Interviewer: A tryptophan sits on a strand of this bacterial N-acetyltransferase, in a site rich in charged side chains. Here is the target: MLRIERIDPQSKAWQDFIVLCCEYFQRHWPTVYTNNSEAKIEELISSDLKQRFRQEDRGFFIMYLNDEPVAIANAWLSKDDDIILNVAEFYVRDEYHRHGLGKALWQNVISWGQSLGAVLVELETDGLKPANFFWKSLGLTVTHTAPRLRYSLTLVNK

And the starting nanobody: QVQLVESGGGSVQAGGSLRLSCAASGSTSRIKVMGWFRQAPGKEREGVAALLKVNGETYYADSVKGRFTVSLDNAKNTVYLQMNSLKPEDTALYYCAANRDYGLLSFFFGKPFYWGQGTQVTVSA

A model of the two together, with the target as the first chain:
Amino acid sequence: MLRIERIDPQSKAWQDFIVLCCEYFQRHWPTVYTNNSEAKIEELISSDLKQRFRQEDRGFFIMYLNDEPVAIANAWLSKDDDIILNVAEFYVRDEYHRHGLGKALWQNVISWGQSLGAVLVELETDGLKPANFFWKSLGLTVTHTAPRLRYSLTLVNK
Amino acid sequence: QVQLVESGGGSVQAGGSLRLSCAASGSTSRIKVMGWFRQAPGKEREGVAALLKVNGETYYADSVKGRFTVSLDNAKNTVYLQMNSLKPEDTALYYCAANRDYGLLSFFFGKPFYWGQGTQVTVSA
């Protein structure tokens, strides 16, 4: 049974969300783990995410498959001339790839952003091949290549 | 676009002080975190100090705590790095960086999107 929840720091799922966020950070910024204990890293990440939650319309998403936490997303809305949905973290555990879970999570995040008026989605990535394939398969196009890849997609009104 | 322009680098003897400045211009309303990185010859680029604009919260590398102070002049969109008690191991090319998200840790340990060209700091024994 697949379930996606939008959560906040007071949710029962918060600790599951932090654990998956830590897996994401270890993959992308391993120097955090060479300089700090695992307990300290969880504390720092939890504090950082709580700060982000207070500052903007922020969507924290966790996906469960048969009550197992399998994926997370962290997205937020910024205002400029238009409302932009920014995807800060997007992570599916490796053993759950190729089950369509990433697309399902993405659709949930996009729906949330559209319901709040987003007309564009943007994200930045280090250009790893599996992630690039995934983003392109969702219709995103590259707008910047340095220092990191930036992808964007225009969102249509619901 | 955002442009970041560093200044204040130079040569100093150990124990001395320098103050780096980084002026941000362009579409700066979306910038939430600003800070400093450095790269010594033959070493990887490392985070030095970061500042969250909304509340002034800061984060420092352990190697510079108590010696370096990052600060912000919001009116000028300028971040400073006051470097005191400088050591030869502080010799590096110092980069200003900025990011659009509020995450201090993802800024400090990750790769911010906006970068300056760098300013050289050389500390002689």

How should we read what follows?

Designer: Every structure and binding outcome here is computed, not measured. Numbering runs sequentially along each chain, with no antibody scheme. Changes are to the binder, and the residues they touch are the target's. Each round is compared with the incumbent, the best design so far.

Interviewer: We begin with Tyr102His in CDR3. The tyrosine lies against target Arg52, Gln55 and Glu56, hydrogen bonding to Glu56.

Designer: Predicted binding is about the same, so the incumbent stays. Histidine still touches Gln55 and Glu56, suggesting the lost hydrogen bond matters little.

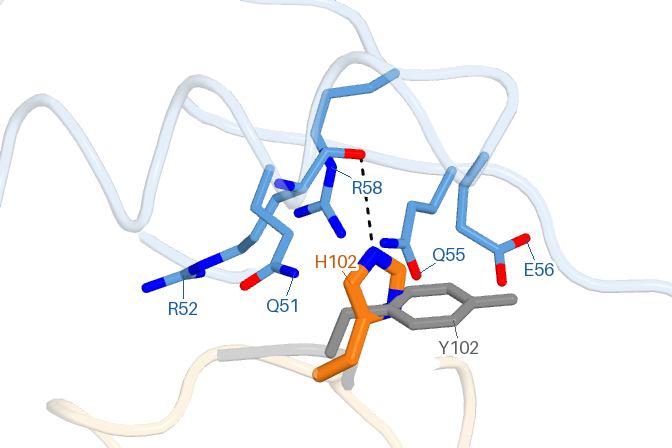
Tyr102His near Arg52, Gln55 and Glu56, with the old side chain gray, the new orange and target residues blue. These views use one predicted model apiece and draw its polar contacts as dashes; the text goes by what most predictions agree on, which may be fewer bonds.

Interviewer: What about Arg100Tyr with Leu105Lys, both in CDR3? The arginine pairs with Glu122 and Glu124 near Arg150; the leucine contacts Leu44 and Asp48.

Designer: The pair is predicted to impair binding. The pose shifts, tyrosine only grazes the target, and Lys105 loses the backbone hydrogen bond to Asp48. Either change could be responsible.

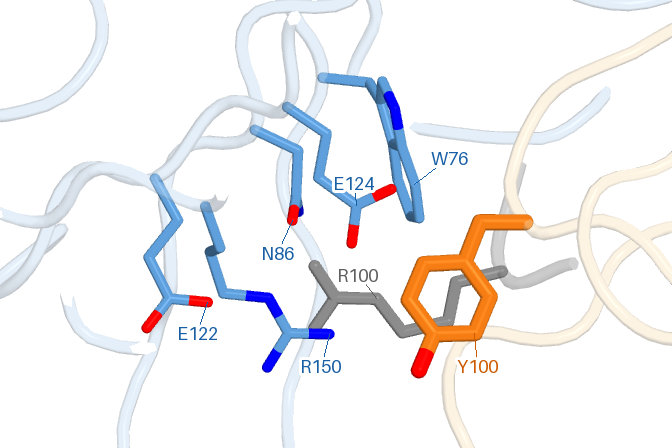
Arg100Tyr near Trp76, Glu122, Glu124 and Arg150.

Interviewer: And Phe113Arg? This CDR3 ring rests on Glu124, His144, Pro147 and Arg150.

Designer: Predicted binding is stronger, and this becomes the incumbent. Arginine forms salt bridges with Glu122 and Glu124, which apparently outweigh having the target's positive Arg150 alongside.

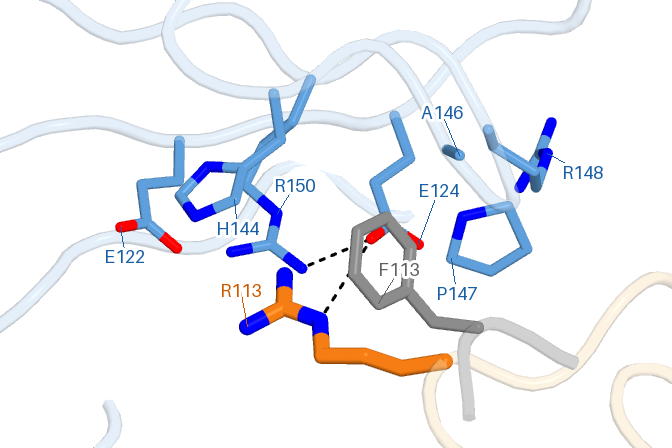
Phe113Arg near Glu122, Glu124 and Arg150.

Interviewer: Asp101, in CDR3, pairs with target Arg52 and Arg58, and both touches and hydrogen bonds to Trp76. What does Asp101Asn do?

Designer: It is predicted to impair binding severely, and no reliable pose emerges. Asparagine is similar in size but neutral, so the negative charge is probably what this spot needs.

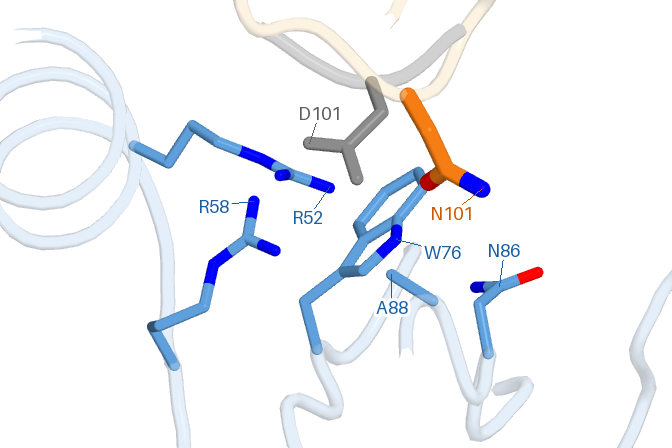
Asp101Asn laid onto the earlier design's pose, near Arg52, Arg58 and Trp76.

Interviewer: Next come Arg100Trp and Tyr102Asp together. Arg100 now contacts Trp76, Ser78, Asp80 and Glu122, while Tyr102 has its original partners.

Designer: Predicted binding is weaker. Asp102 gains salt bridges to target Arg54 and Arg58, but Trp100 keeps only the Trp76 contact. Losing arginine's polar links may cost more than is gained, though the effects can't be separated.

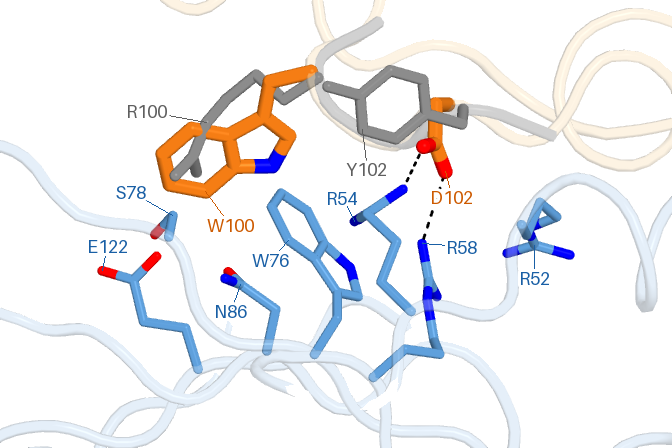
Arg100Trp and Tyr102Asp near Arg54, Arg58, Trp76 and Glu122.

Interviewer: What if Tyr102His returns alongside Val54Glu? That CDR2 valine touches Gln55, as does the tyrosine.

Designer: Together they are predicted to improve binding, and both are kept. Binder Glu54 forms a salt bridge with target Arg54, while His102 hydrogen bonds to that arginine and also touches Arg52. Since histidine alone made no difference earlier, the new charge pair is the likelier cause.

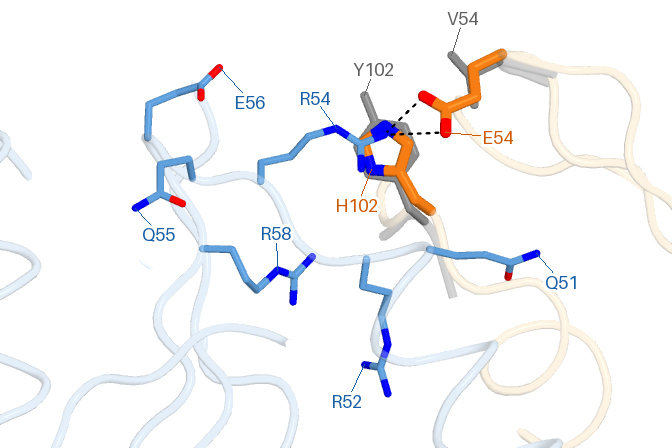
Val54Glu and Tyr102His near target Arg52, Arg54 and Gln55.

Interviewer: How about Leu104Phe in CDR3? The leucine leans on Gln51, with backbone hydrogen bonds to Asp48 and Gln51.

Designer: Predicted binding is much weaker. Only the Asp48 bond survives, and binder His102 loses hold of Arg54. The ring seems to unsettle the loop along this helix.

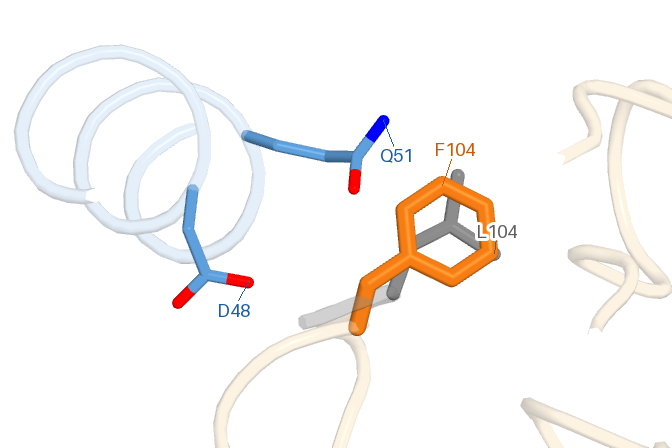
Leu104Phe near Asp48 and Gln51.

Interviewer: And Leu104Trp, replacing that same leucine on Asp48 and Gln51?

Designer: It is predicted to impair binding, though less severely. Tryptophan reaches Leu44, perhaps some compensation, but the Gln51 contacts and binder Glu54's salt bridge disappear. Neither aromatic appears to fit like leucine.

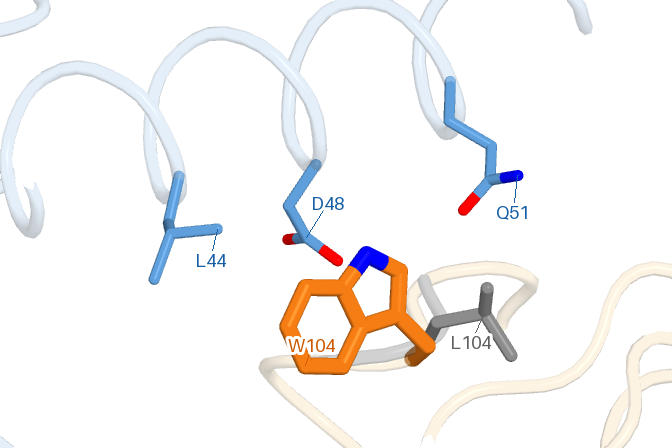
Leu104Trp near Leu44, Asp48 and Gln51.

Interviewer: Gly110, in CDR3, only brushes target Trp29. What happens with Gly110Pro?

Designer: That is predicted to improve binding, giving a new incumbent. Proline sits against Trp29 and Arg148, and may also steady the loop. Elsewhere, binder Asp62 pairs with Lys40 and Leu105 reaches Phe25, although Asp101 loses its salt bridge to Arg52.

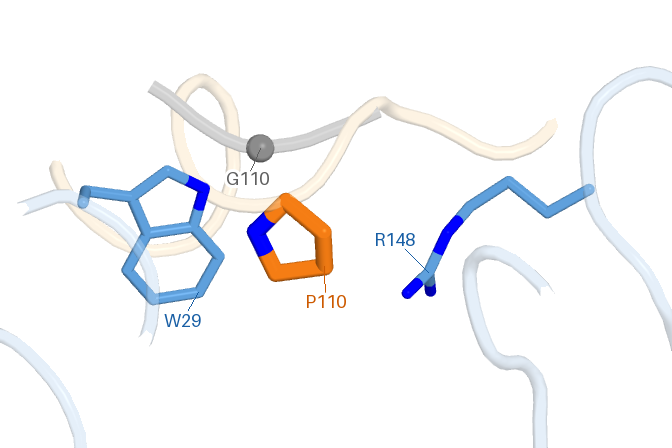
Gly110Pro near Trp29 and Arg148.

Interviewer: What about Ser106Pro? This CDR3 serine hydrogen bonds to Asp48 through both backbone and side chain.

Designer: Predicted binding is far weaker, with no dependable pose. Proline has neither a hydroxyl nor a backbone NH, so it presumably can't hold Asp48.

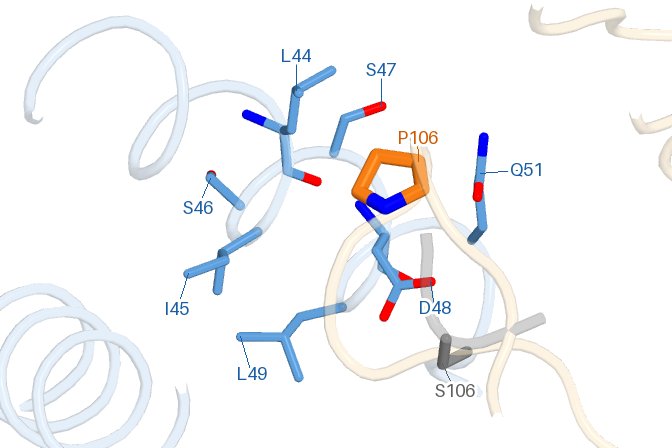
Ser106Pro laid onto the earlier design's pose, near Asp48.

Interviewer: Suppose His102Tyr restores the original residue. The histidine rests on target Arg54 and hydrogen bonds to it.

Designer: Predicted binding is essentially unchanged, and histidine stays. Tyrosine lies against Arg52 and Arg54 without that bond, so either ring seems adequate.

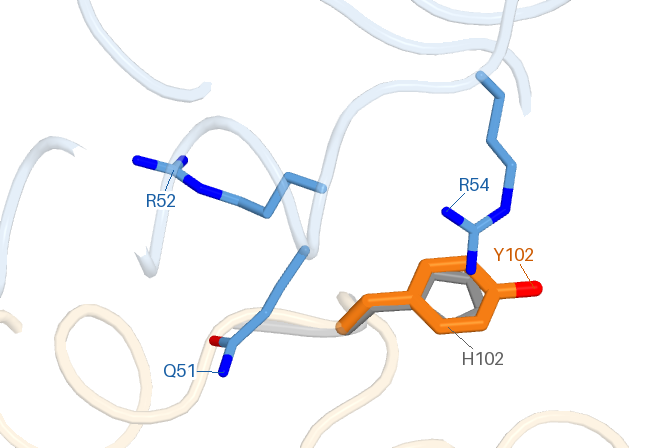
His102Tyr near target Arg52 and Arg54.

Interviewer: Then Pro110Phe, where proline meets Trp29 and Arg148?

Designer: It is predicted to impair binding greatly. Phenylalanine touches Trp29 and Phe25, while binder Leu105 and Phe109 both lose Phe25. The larger ring probably displaces its neighbors.

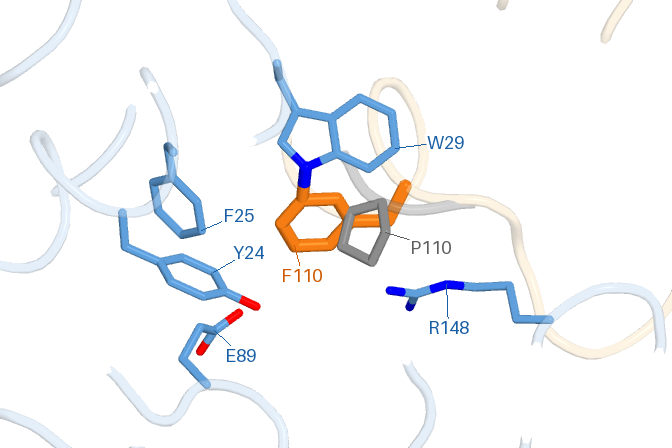
Pro110Phe near Phe25, Trp29 and Arg148.

Interviewer: Consider Asp101Thr with Phe109Leu. The aspartate contacts Arg52, Arg58 and Trp76; the CDR3 phenylalanine covers Phe25, Trp29 and Val32.

Designer: Predicted binding is much weaker, and the pose is too uncertain to read. Losing the charge at 101 could suffice, judging by asparagine, so this says little about Leu109.

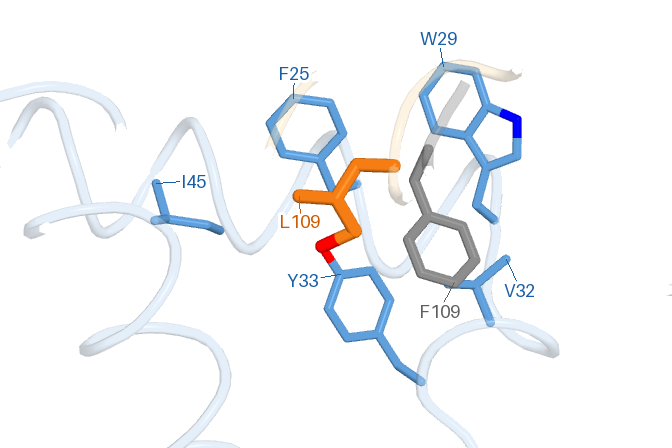
Phe109Leu near Phe25, Trp29 and Val32.

Interviewer: What of Leu105Phe? The leucine nestles against Phe25, Leu44, Ile45 and Asp48, with a backbone hydrogen bond to Asp48.

Designer: Predicted binding holds level, so leucine remains. Phenylalanine makes the same contacts, suggesting this hydrophobic patch accepts either shape.

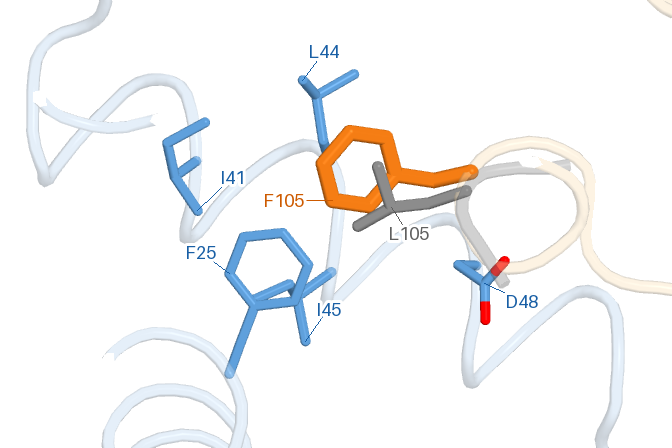
Leu105Phe near Phe25, Leu44, Ile45 and Asp48.

Interviewer: And Pro110Lys, again replacing the proline on Trp29 and Arg148?

Designer: Here predicted binding is weaker. Lysine keeps Trp29, pairs with Glu89 and hydrogen bonds to Ala88's backbone, but it leaves Arg148 and approaches the positive Arg52. Like phenylalanine, it also costs binder Asp62 its salt bridge. A compact, rigid residue seems to suit better.

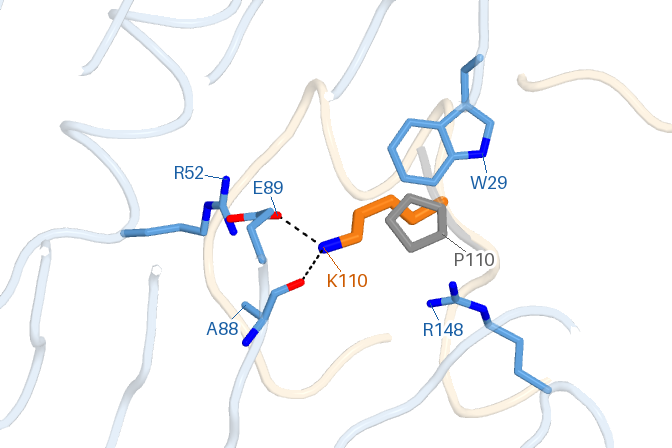
Pro110Lys near Trp29, Arg52, Ala88 and Glu89.

Interviewer: In CDR1, Arg30 forms a salt bridge with Asp80. How does Arg30Lys fare?

Designer: There is no real difference in predicted binding, and arginine stays. Lysine keeps the salt bridge, so a positive charge is probably enough.

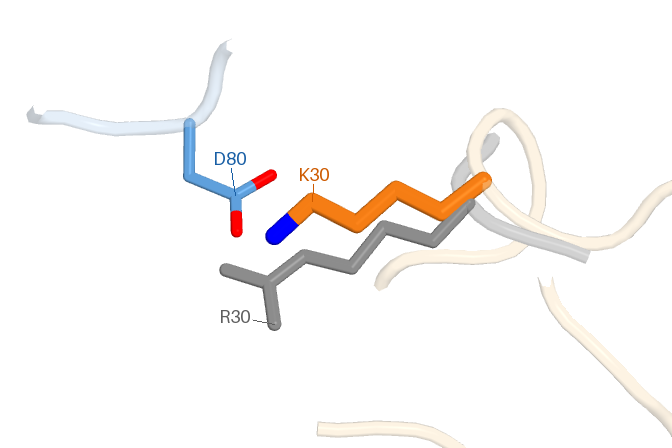
Arg30Lys near Asp80.

Interviewer: What about Ser106Trp with Arg113Asn? The serine bonds to Asp48; the arginine pairs with Glu124 and lies against Arg150.

Designer: They are predicted to impair binding heavily. The pose moves, Trp106 finds no stable contact, and Asn113 makes only a hydrogen bond to Glu124. Both lose polar anchors, so neither can be singled out.

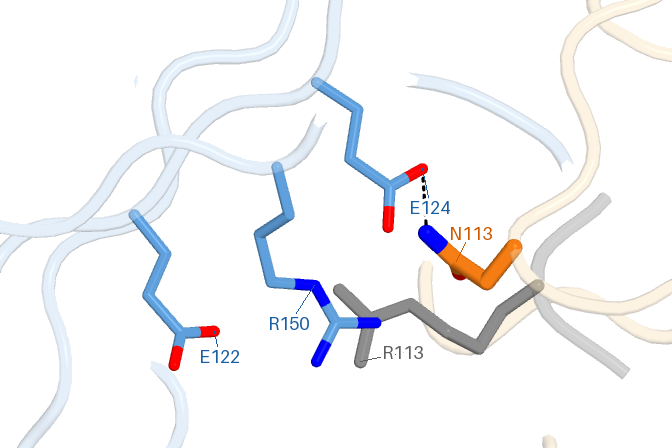
Arg113Asn near Glu122, Glu124 and Arg150.

Interviewer: Which design comes out best overall?

Designer: The one carrying Val54Glu, Tyr102His, Gly110Pro and Phe113Arg. Its predicted binding is far stronger than the starting design's, and its interface is modelled with confidence: QVQLVESGGGSVQAGGSLRLSCAASGSTSRIKVMGWFRQAPGKEREGVAALLKENGETYYADSVKGRFTVSLDNAKNTVYLQMNSLKPEDTALYYCAANRDHGLLSFFFPKPRYWGQGTQVTVSA

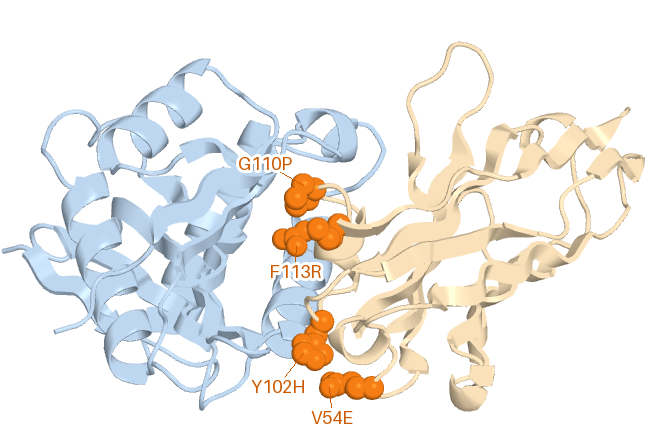
The final complex, with the target pale blue, the binder pale orange and side chains that differ from the start as orange spheres.

Interviewer: So what does this target want from a binder?

Designer: The predictions favor matched charges around a closely fitted CDR3. They favor aspartate at binder position 101, by target Arg58 and Trp76, and glutamate at 54, facing target Arg54. Positive residues suit the acidic spots: arginine at 113 for Glu124, and arginine or lysine at 30 for Asp80. Arg100 is worth keeping, though it was only replaced in paired changes.

Along the target's helix, they favor leucine at 104, leucine or phenylalanine at 105, and serine at 106, all hydrogen bonding to Asp48. Phe109 and a compact Pro110 cover Trp29, while 102 accepts histidine or tyrosine.

They argue against neutralizing 101, aromatics at 104, proline at 106, and large or long side chains at 110, even ones that add a salt bridge.